# Editing an antibody Fv against a KOW domain-containing protein

The target is a KOW domain-containing protein from Alicyclobacillaceae.

Target sequence: MRIRSTPQPLHIGDSVTVYTTGSGPGNQGLTGIILRKSDKSLSIGLFPIGTPPIQSGQIIHGPIVAIATIFISHITTVIQRIS

Starting Fv, with heavy (HC) and light (LC) chains each numbered sequentially: VH: EVQLVQSGAEVKKPGASVKVSCKASGYTFTLHNMYWVRQAPGQGLEWIGEIAPASGASNFNEKFKSRATLTVDTSTSTAYLELSSLRSEDTAVYYCARGKYAGYWGQGTLVTVSS VL: DIQMTQSPSSLSASVGDRVTITCKASQNIYLLLAWFQQKPGKAPKGLIYSASSLHSGVPSRFSGSGSGTDFTLTISSLQPEDFATYYCQQVLYPPYTFGQGTKVEIK

All structures here are computed, and every outcome is judged from the modelled interface rather than measured.

## The LC side of target His61

The first candidate changes LC tyrosine 96 to phenylalanine and is predicted to bind better than the starting design. The tyrosine, in CDR-L3, has no lasting contact with the target, whereas the phenylalanine rests against target His61. LC Tyr93 also picks up that histidine, while LC Leu92 lets go of target Ile64. Removing the hydroxyl probably lets the ring settle beside the imidazole with no polar group to accommodate. This candidate becomes the reference, the design that further edits build on and are compared with.

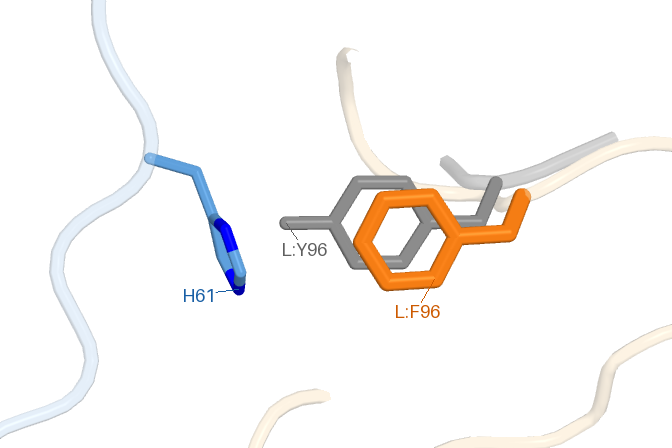
LC tyrosine 96 to phenylalanine beside target His61, with the old side chain in gray, the new one in orange and the target in blue. Throughout, dashed lines are the polar contacts of just the one model drawn; only those that persist from model to model count as bonds in the text.

## CDR-H2 and the target's Ser56 to Ile59 loop

Changing HC alanine 54 to aspartate improves predicted binding. The alanine makes no consistent contact. The aspartate hydrogen bonds to target Ser56 and the backbone of target Gly57, and forms a salt bridge with target Arg81. A short carboxylate seems well suited to a spot where hydrogen bond donors sit next to a positive charge. The reference now carries both LC Phe96 and HC Asp54.

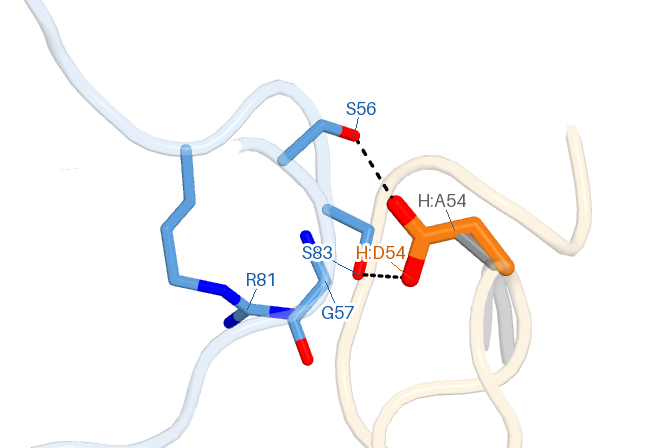
HC alanine 54 to aspartate, with target Ser56, Gly57, Arg81 and Ser83.

With HC alanine 52 changed to methionine, the candidate is predicted to bind worse. The alanine sits against target Gly57 and Ile59, and the methionine extends that reach to target Gln58 and Arg81. Some nonpolar contacts appear elsewhere, but HC Asp54 loses its bond to the target Gly57 backbone and LC Tyr30 trades target Ile67 for Ile64. The longer side chain may crowd the loop and disturb the neighbouring polar contacts, so touching more of the target need not help. Alanine stays.

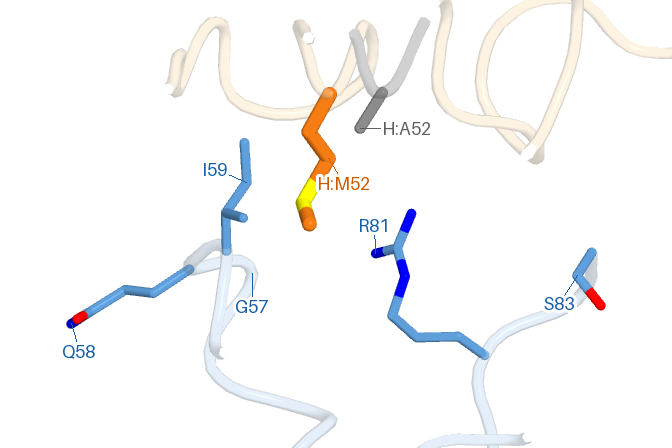
HC alanine 52 to methionine, with target Gly57, Gln58, Ile59, Arg81 and Ser83.

## CDR-L1 and CDR-H1

Next comes LC leucine 32 to asparagine, which is predicted to bind far worse. In the reference, this CDR-L1 leucine lies against target Gly13 and Ile33. The edited Fv cannot be placed reliably on the target, so there are no new contacts to interpret. A polar amide is plausibly a poor substitute on this nonpolar patch, and the leucine is kept.

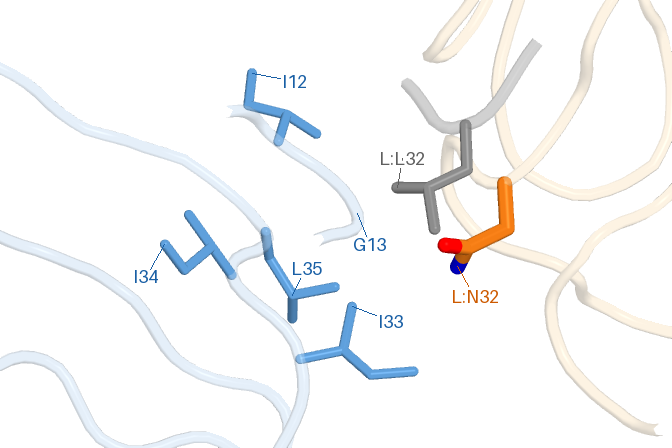
LC leucine 32 to asparagine, with target Ile12, Gly13, Ile33, Ile34 and Leu35.

HC leucine 31 to aspartate leaves predicted binding about the same. The leucine, in CDR-H1, only grazes target Ile82 and Ser83, while the aspartate forms salt bridges with target Arg2 and Arg4. These arginines are near the target's N-terminus, where exposure to water and flexibility could make ion pairs worth little. The reference is unchanged.

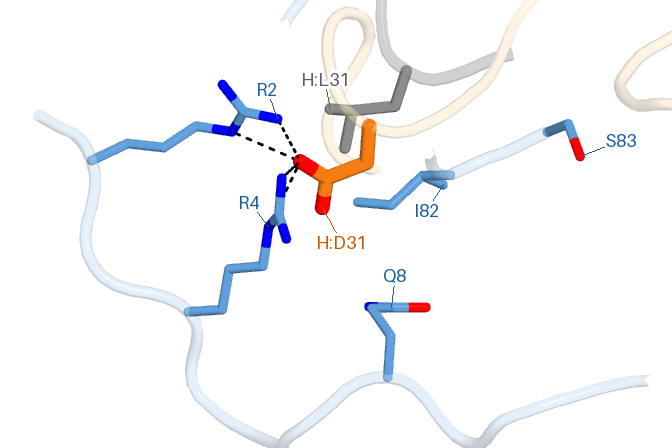
HC leucine 31 to aspartate, with target Arg2, Arg4, Gln8, Ile82 and Ser83.

## The CDR3 loops

Replacing LC tyrosine 93 with valine gives a candidate predicted to bind worse. The tyrosine lies along target His61 and Pro63 and hydrogen bonds to the backbone of target Ile64. Valine holds none of these contacts. It is probably too short to span this loop, and its side chain cannot hydrogen bond, so the tyrosine remains.

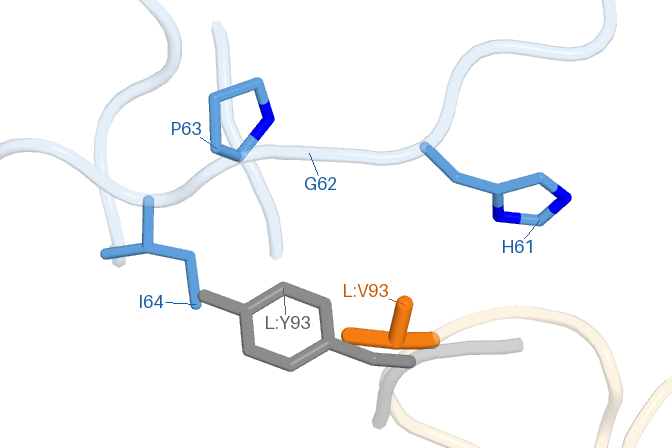
LC tyrosine 93 to valine, with target His61, Gly62, Pro63 and Ile64.

Predicted binding also drops when HC tyrosine 101 becomes asparagine. This CDR-H3 tyrosine hydrogen bonds to the backbone of target Ile12, but the asparagine finds no stable partner, and LC Tyr93 slips off target His61. Asparagine can hydrogen bond too, so the likely problem is that it lacks the reach and surface of an aromatic ring. The edit is dropped.

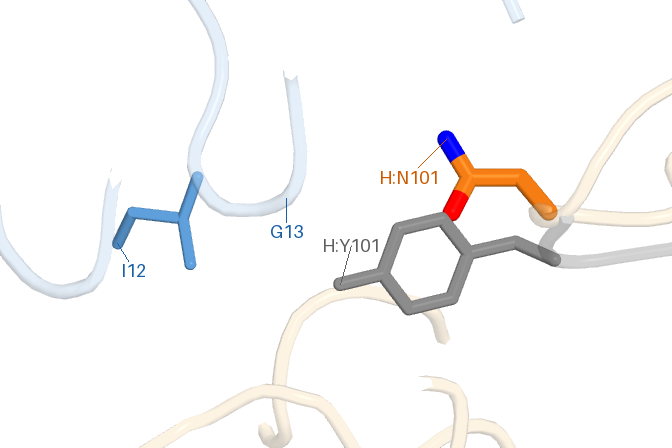
HC tyrosine 101 to asparagine, with target Ile12 and Gly13.

## Around target Leu35, Gly57 and Ile12

One candidate combines HC proline 53 to isoleucine, LC tyrosine 30 to histidine and LC serine 50 to histidine, and it is predicted to bind far worse. HC position 53 stays out of contact either way. LC Tyr30 covers target Leu35 and Ile67, while its replacement keeps only Leu35. LC Ser50 just brushes target Ile12, whereas histidine there leans on it and hydrogen bonds to its backbone.

Elsewhere, LC Leu92 gains target Ile33 and LC Tyr93 gains target Gly62. However, HC Asp54 and LC Tyr93 lose their bonds to the target backbone, and LC Leu31 leaves target Ile12. These losses may outweigh the gains, but no single edit can be blamed. None is carried forward.

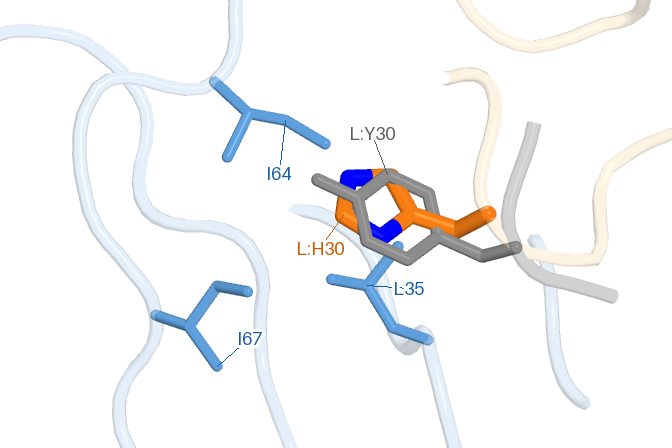
LC tyrosine 30 to histidine, with target Leu35, Ile64 and Ile67.

Another candidate changes HC serine 55 to glycine, LC tyrosine 30 to arginine and LC phenylalanine 96 back to tyrosine. Its predicted binding is far worse. In the reference, HC Ser55 touches target Gly57 and hydrogen bonds to its backbone, LC Tyr30 covers target Leu35 and Ile67, and LC Phe96 meets target His61.

The model finds no trustworthy arrangement for the edited complex. Losing the serine hydroxyl, putting a charge beside nonpolar residues and undoing an earlier gain could all contribute, but their shares cannot be separated. The reference stands.

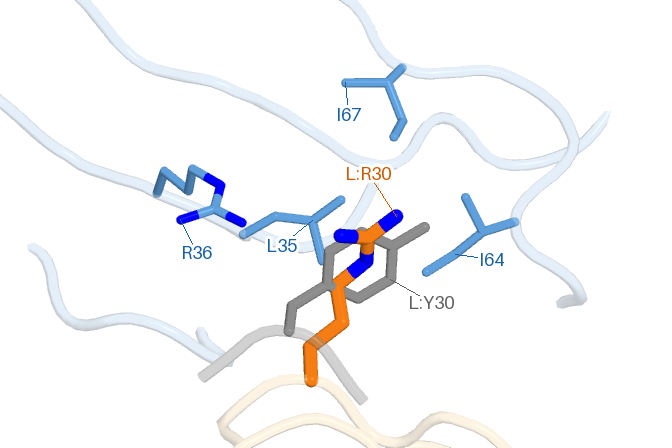
LC tyrosine 30 to arginine, with target Leu35, Arg36, Ile64 and Ile67.

Making HC leucine 31 to aspartate, HC lysine 100 to arginine and HC tyrosine 101 to tryptophan together yields a candidate predicted to bind better. HC Lys100 hydrogen bonds to the backbone of target Gly13. The arginine keeps that bond, lies against the glycine, hydrogen bonds to target His61 and makes a backbone-to-backbone bond with target Ser83. HC Trp101 preserves the tyrosine's bond to the target Ile12 backbone and adds nonpolar contact with that residue. Meanwhile, LC Leu32 loses target Gly13 and Ile33.

HC Asp31 only skims target Ile82, without the salt bridges seen before. Since it made little difference alone, the CDR-H3 pair is the likelier source of the gain, perhaps because guanidinium and indole groups combine broad surfaces with hydrogen bond donors. Neither is tested alone. All three edits enter the reference.

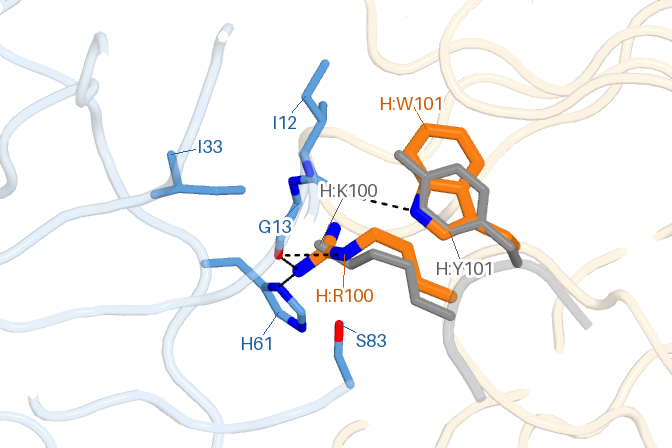
HC lysine 100 to arginine and HC tyrosine 101 to tryptophan, with target Ile12, Gly13, Ile33, His61 and Ser83.

The candidate with LC leucine 31 changed to isoleucine is predicted to bind worse. Both side chains touch target Ile12, so the visible differences lie around them. HC Trp101 and LC Leu32 lose their nonpolar contact with that residue, and HC Arg100 loses its bond to target His61. New contacts with target Ile33, Ile64 and Ser83 apparently do not compensate. Branching closer to the backbone may shift how the surrounding side chains fit, and leucine is retained.

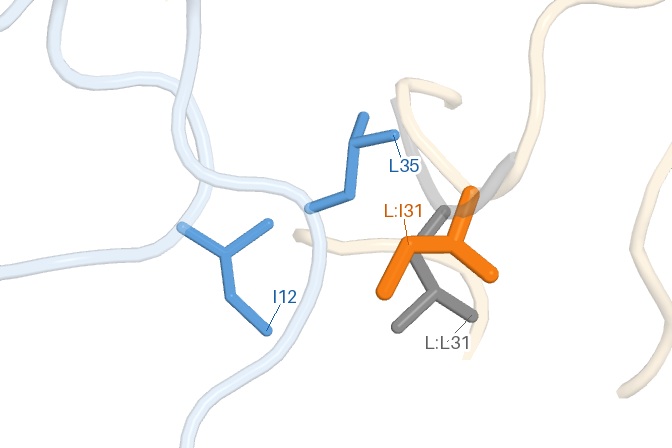
LC leucine 31 to isoleucine, with target Ile12 and Leu35.

## HC positions 34 and 53

HC methionine 34 to isoleucine makes no real difference to predicted binding. Neither version of this CDR-H1 residue has a persistent target contact, and the swap of one hydrophobic side chain for another seems to be tolerated. The reference keeps methionine.

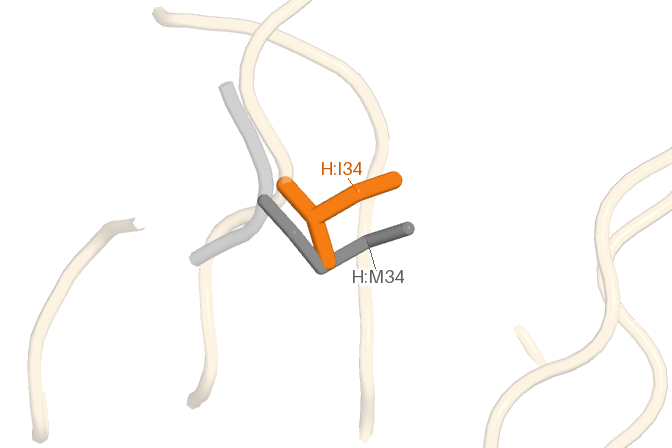
HC methionine 34 to isoleucine, with no target residue near enough to draw.

Predicted binding is likewise about level for HC proline 53 to alanine. Although it lies between two CDR-H2 residues that touch the target, this position makes no lasting contact with either side chain. The loop apparently does not depend on the proline's rigidity, but with nothing gained, the proline stays.

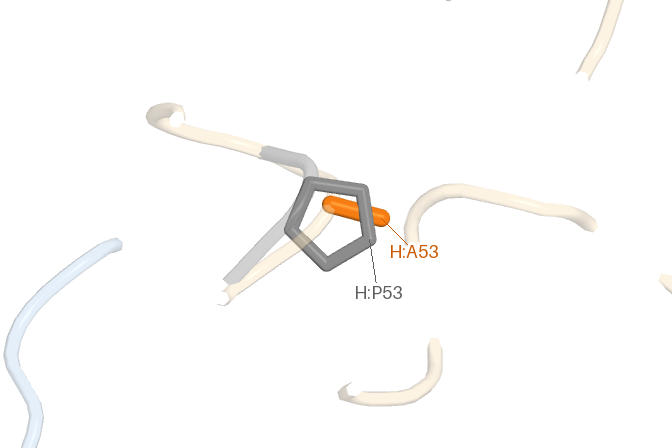
HC proline 53 to alanine, with no target residue in drawing range.

## Target Arg81 and His61

When HC aspartate 54 is changed to glycine, the candidate is predicted to bind worse. The hydrogen bonds to target Ser56 and Gly57 and the salt bridge to target Arg81 give way to a glancing contact with target Met1. Farther off, HC Arg100 loses its bond to target His61, and LC Tyr93 leaves target Ile64 while gaining Gly62. LC Tyr30 picks up target Ile64. Aspartate outperforms both alanine and glycine here, which suggests that the carboxylate itself matters. It is kept.

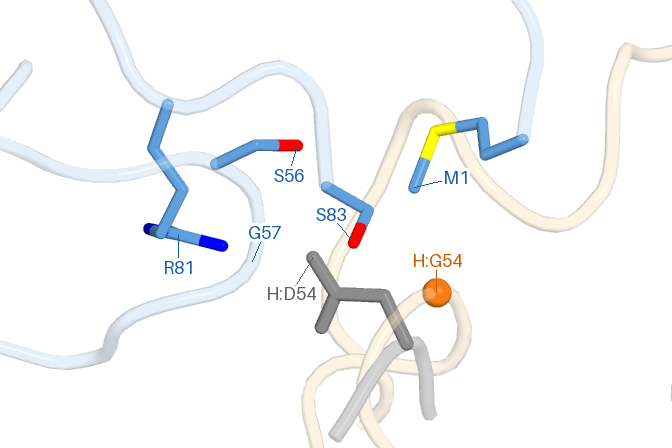
HC aspartate 54 to glycine, with target Met1, Ser56, Gly57, Arg81 and Ser83.

LC phenylalanine 96 to arginine is predicted to bind far worse. The ring's contact with target His61 disappears, and the arginine makes no dependable contact of its own. HC Glu50 and HC Arg100 both lose their hydrogen bonds to that histidine, and HC Trp101 loses its nonpolar contact with target Ile12. LC Leu32 and LC Leu92 regain target Gly13 and Ile64, respectively. A flexible positive side chain probably disrupts the arrangement around the histidine, consistent with nonpolar phenylalanine also beating tyrosine. The edit is not adopted.

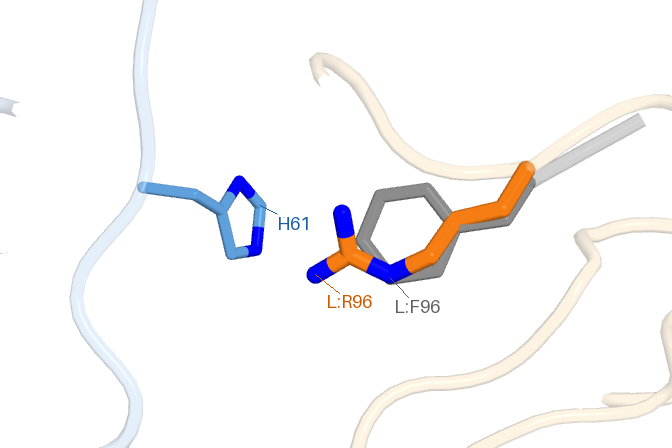
LC phenylalanine 96 to arginine, beside target His61.

## The resulting design and what the target favors

The best design overall carries LC Phe96 together with HC Asp31, Asp54, Arg100 and Trp101. It is predicted to bind far better than the starting Fv, though its modelled interface is only moderately confident.

Final sequence: VH: EVQLVQSGAEVKKPGASVKVSCKASGYTFTDHNMYWVRQAPGQGLEWIGEIAPDSGASNFNEKFKSRATLTVDTSTSTAYLELSSLRSEDTAVYYCARGRWAGYWGQGTLVTVSS VL: DIQMTQSPSSLSASVGDRVTITCKASQNIYLLLAWFQQKPGKAPKGLIYSASSLHSGVPSRFSGSGSGTDFTLTISSLQPEDFATYYCQQVLYPPFTFGQGTKVEIK

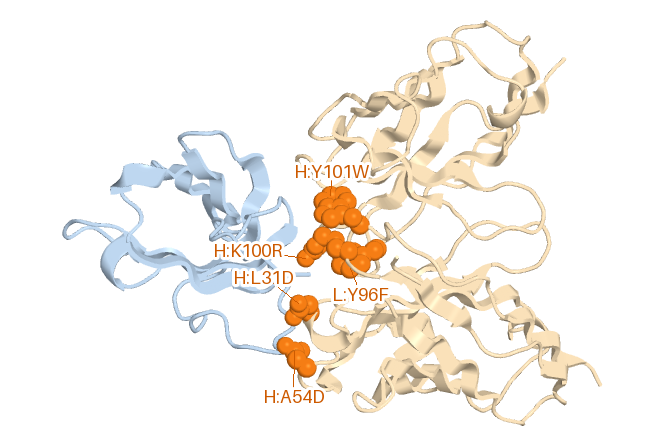
The whole final complex, with the target in pale blue, the Fv in pale orange and side chains that differ from the start as orange spheres.

Around target His61, the predictions favor a nonpolar ring at LC 96 and a tyrosine at LC 93 that also reaches the target Ile64 backbone, with HC Glu50 and HC Arg100 supplying hydrogen bonds to the histidine. At target Ser56, Gly57 and Arg81, they favor aspartate at HC 54, with a small residue at HC 52 against target Ile59. HC Ser55 and HC Asn33 add polar contacts in this region, though neither is tested alone.

Near target Ile12 and Gly13, the favored pattern is leucine at LC 31 and LC 32 and a large aromatic hydrogen bond donor at HC 101, best in the design that pairs tryptophan with HC Arg100. LC Tyr30 covers target Leu35 and Ile67, although its replacements are seen only alongside other edits.

The predictions argue against a positive charge at LC 96, a polar amide at LC 32, added bulk at HC 52, isoleucine at LC 31, and smaller side chains at LC 93, HC 54 or HC 101. The single edits at HC 31, 34 and 53 offer little, even when they create salt bridges to the target's N-terminus.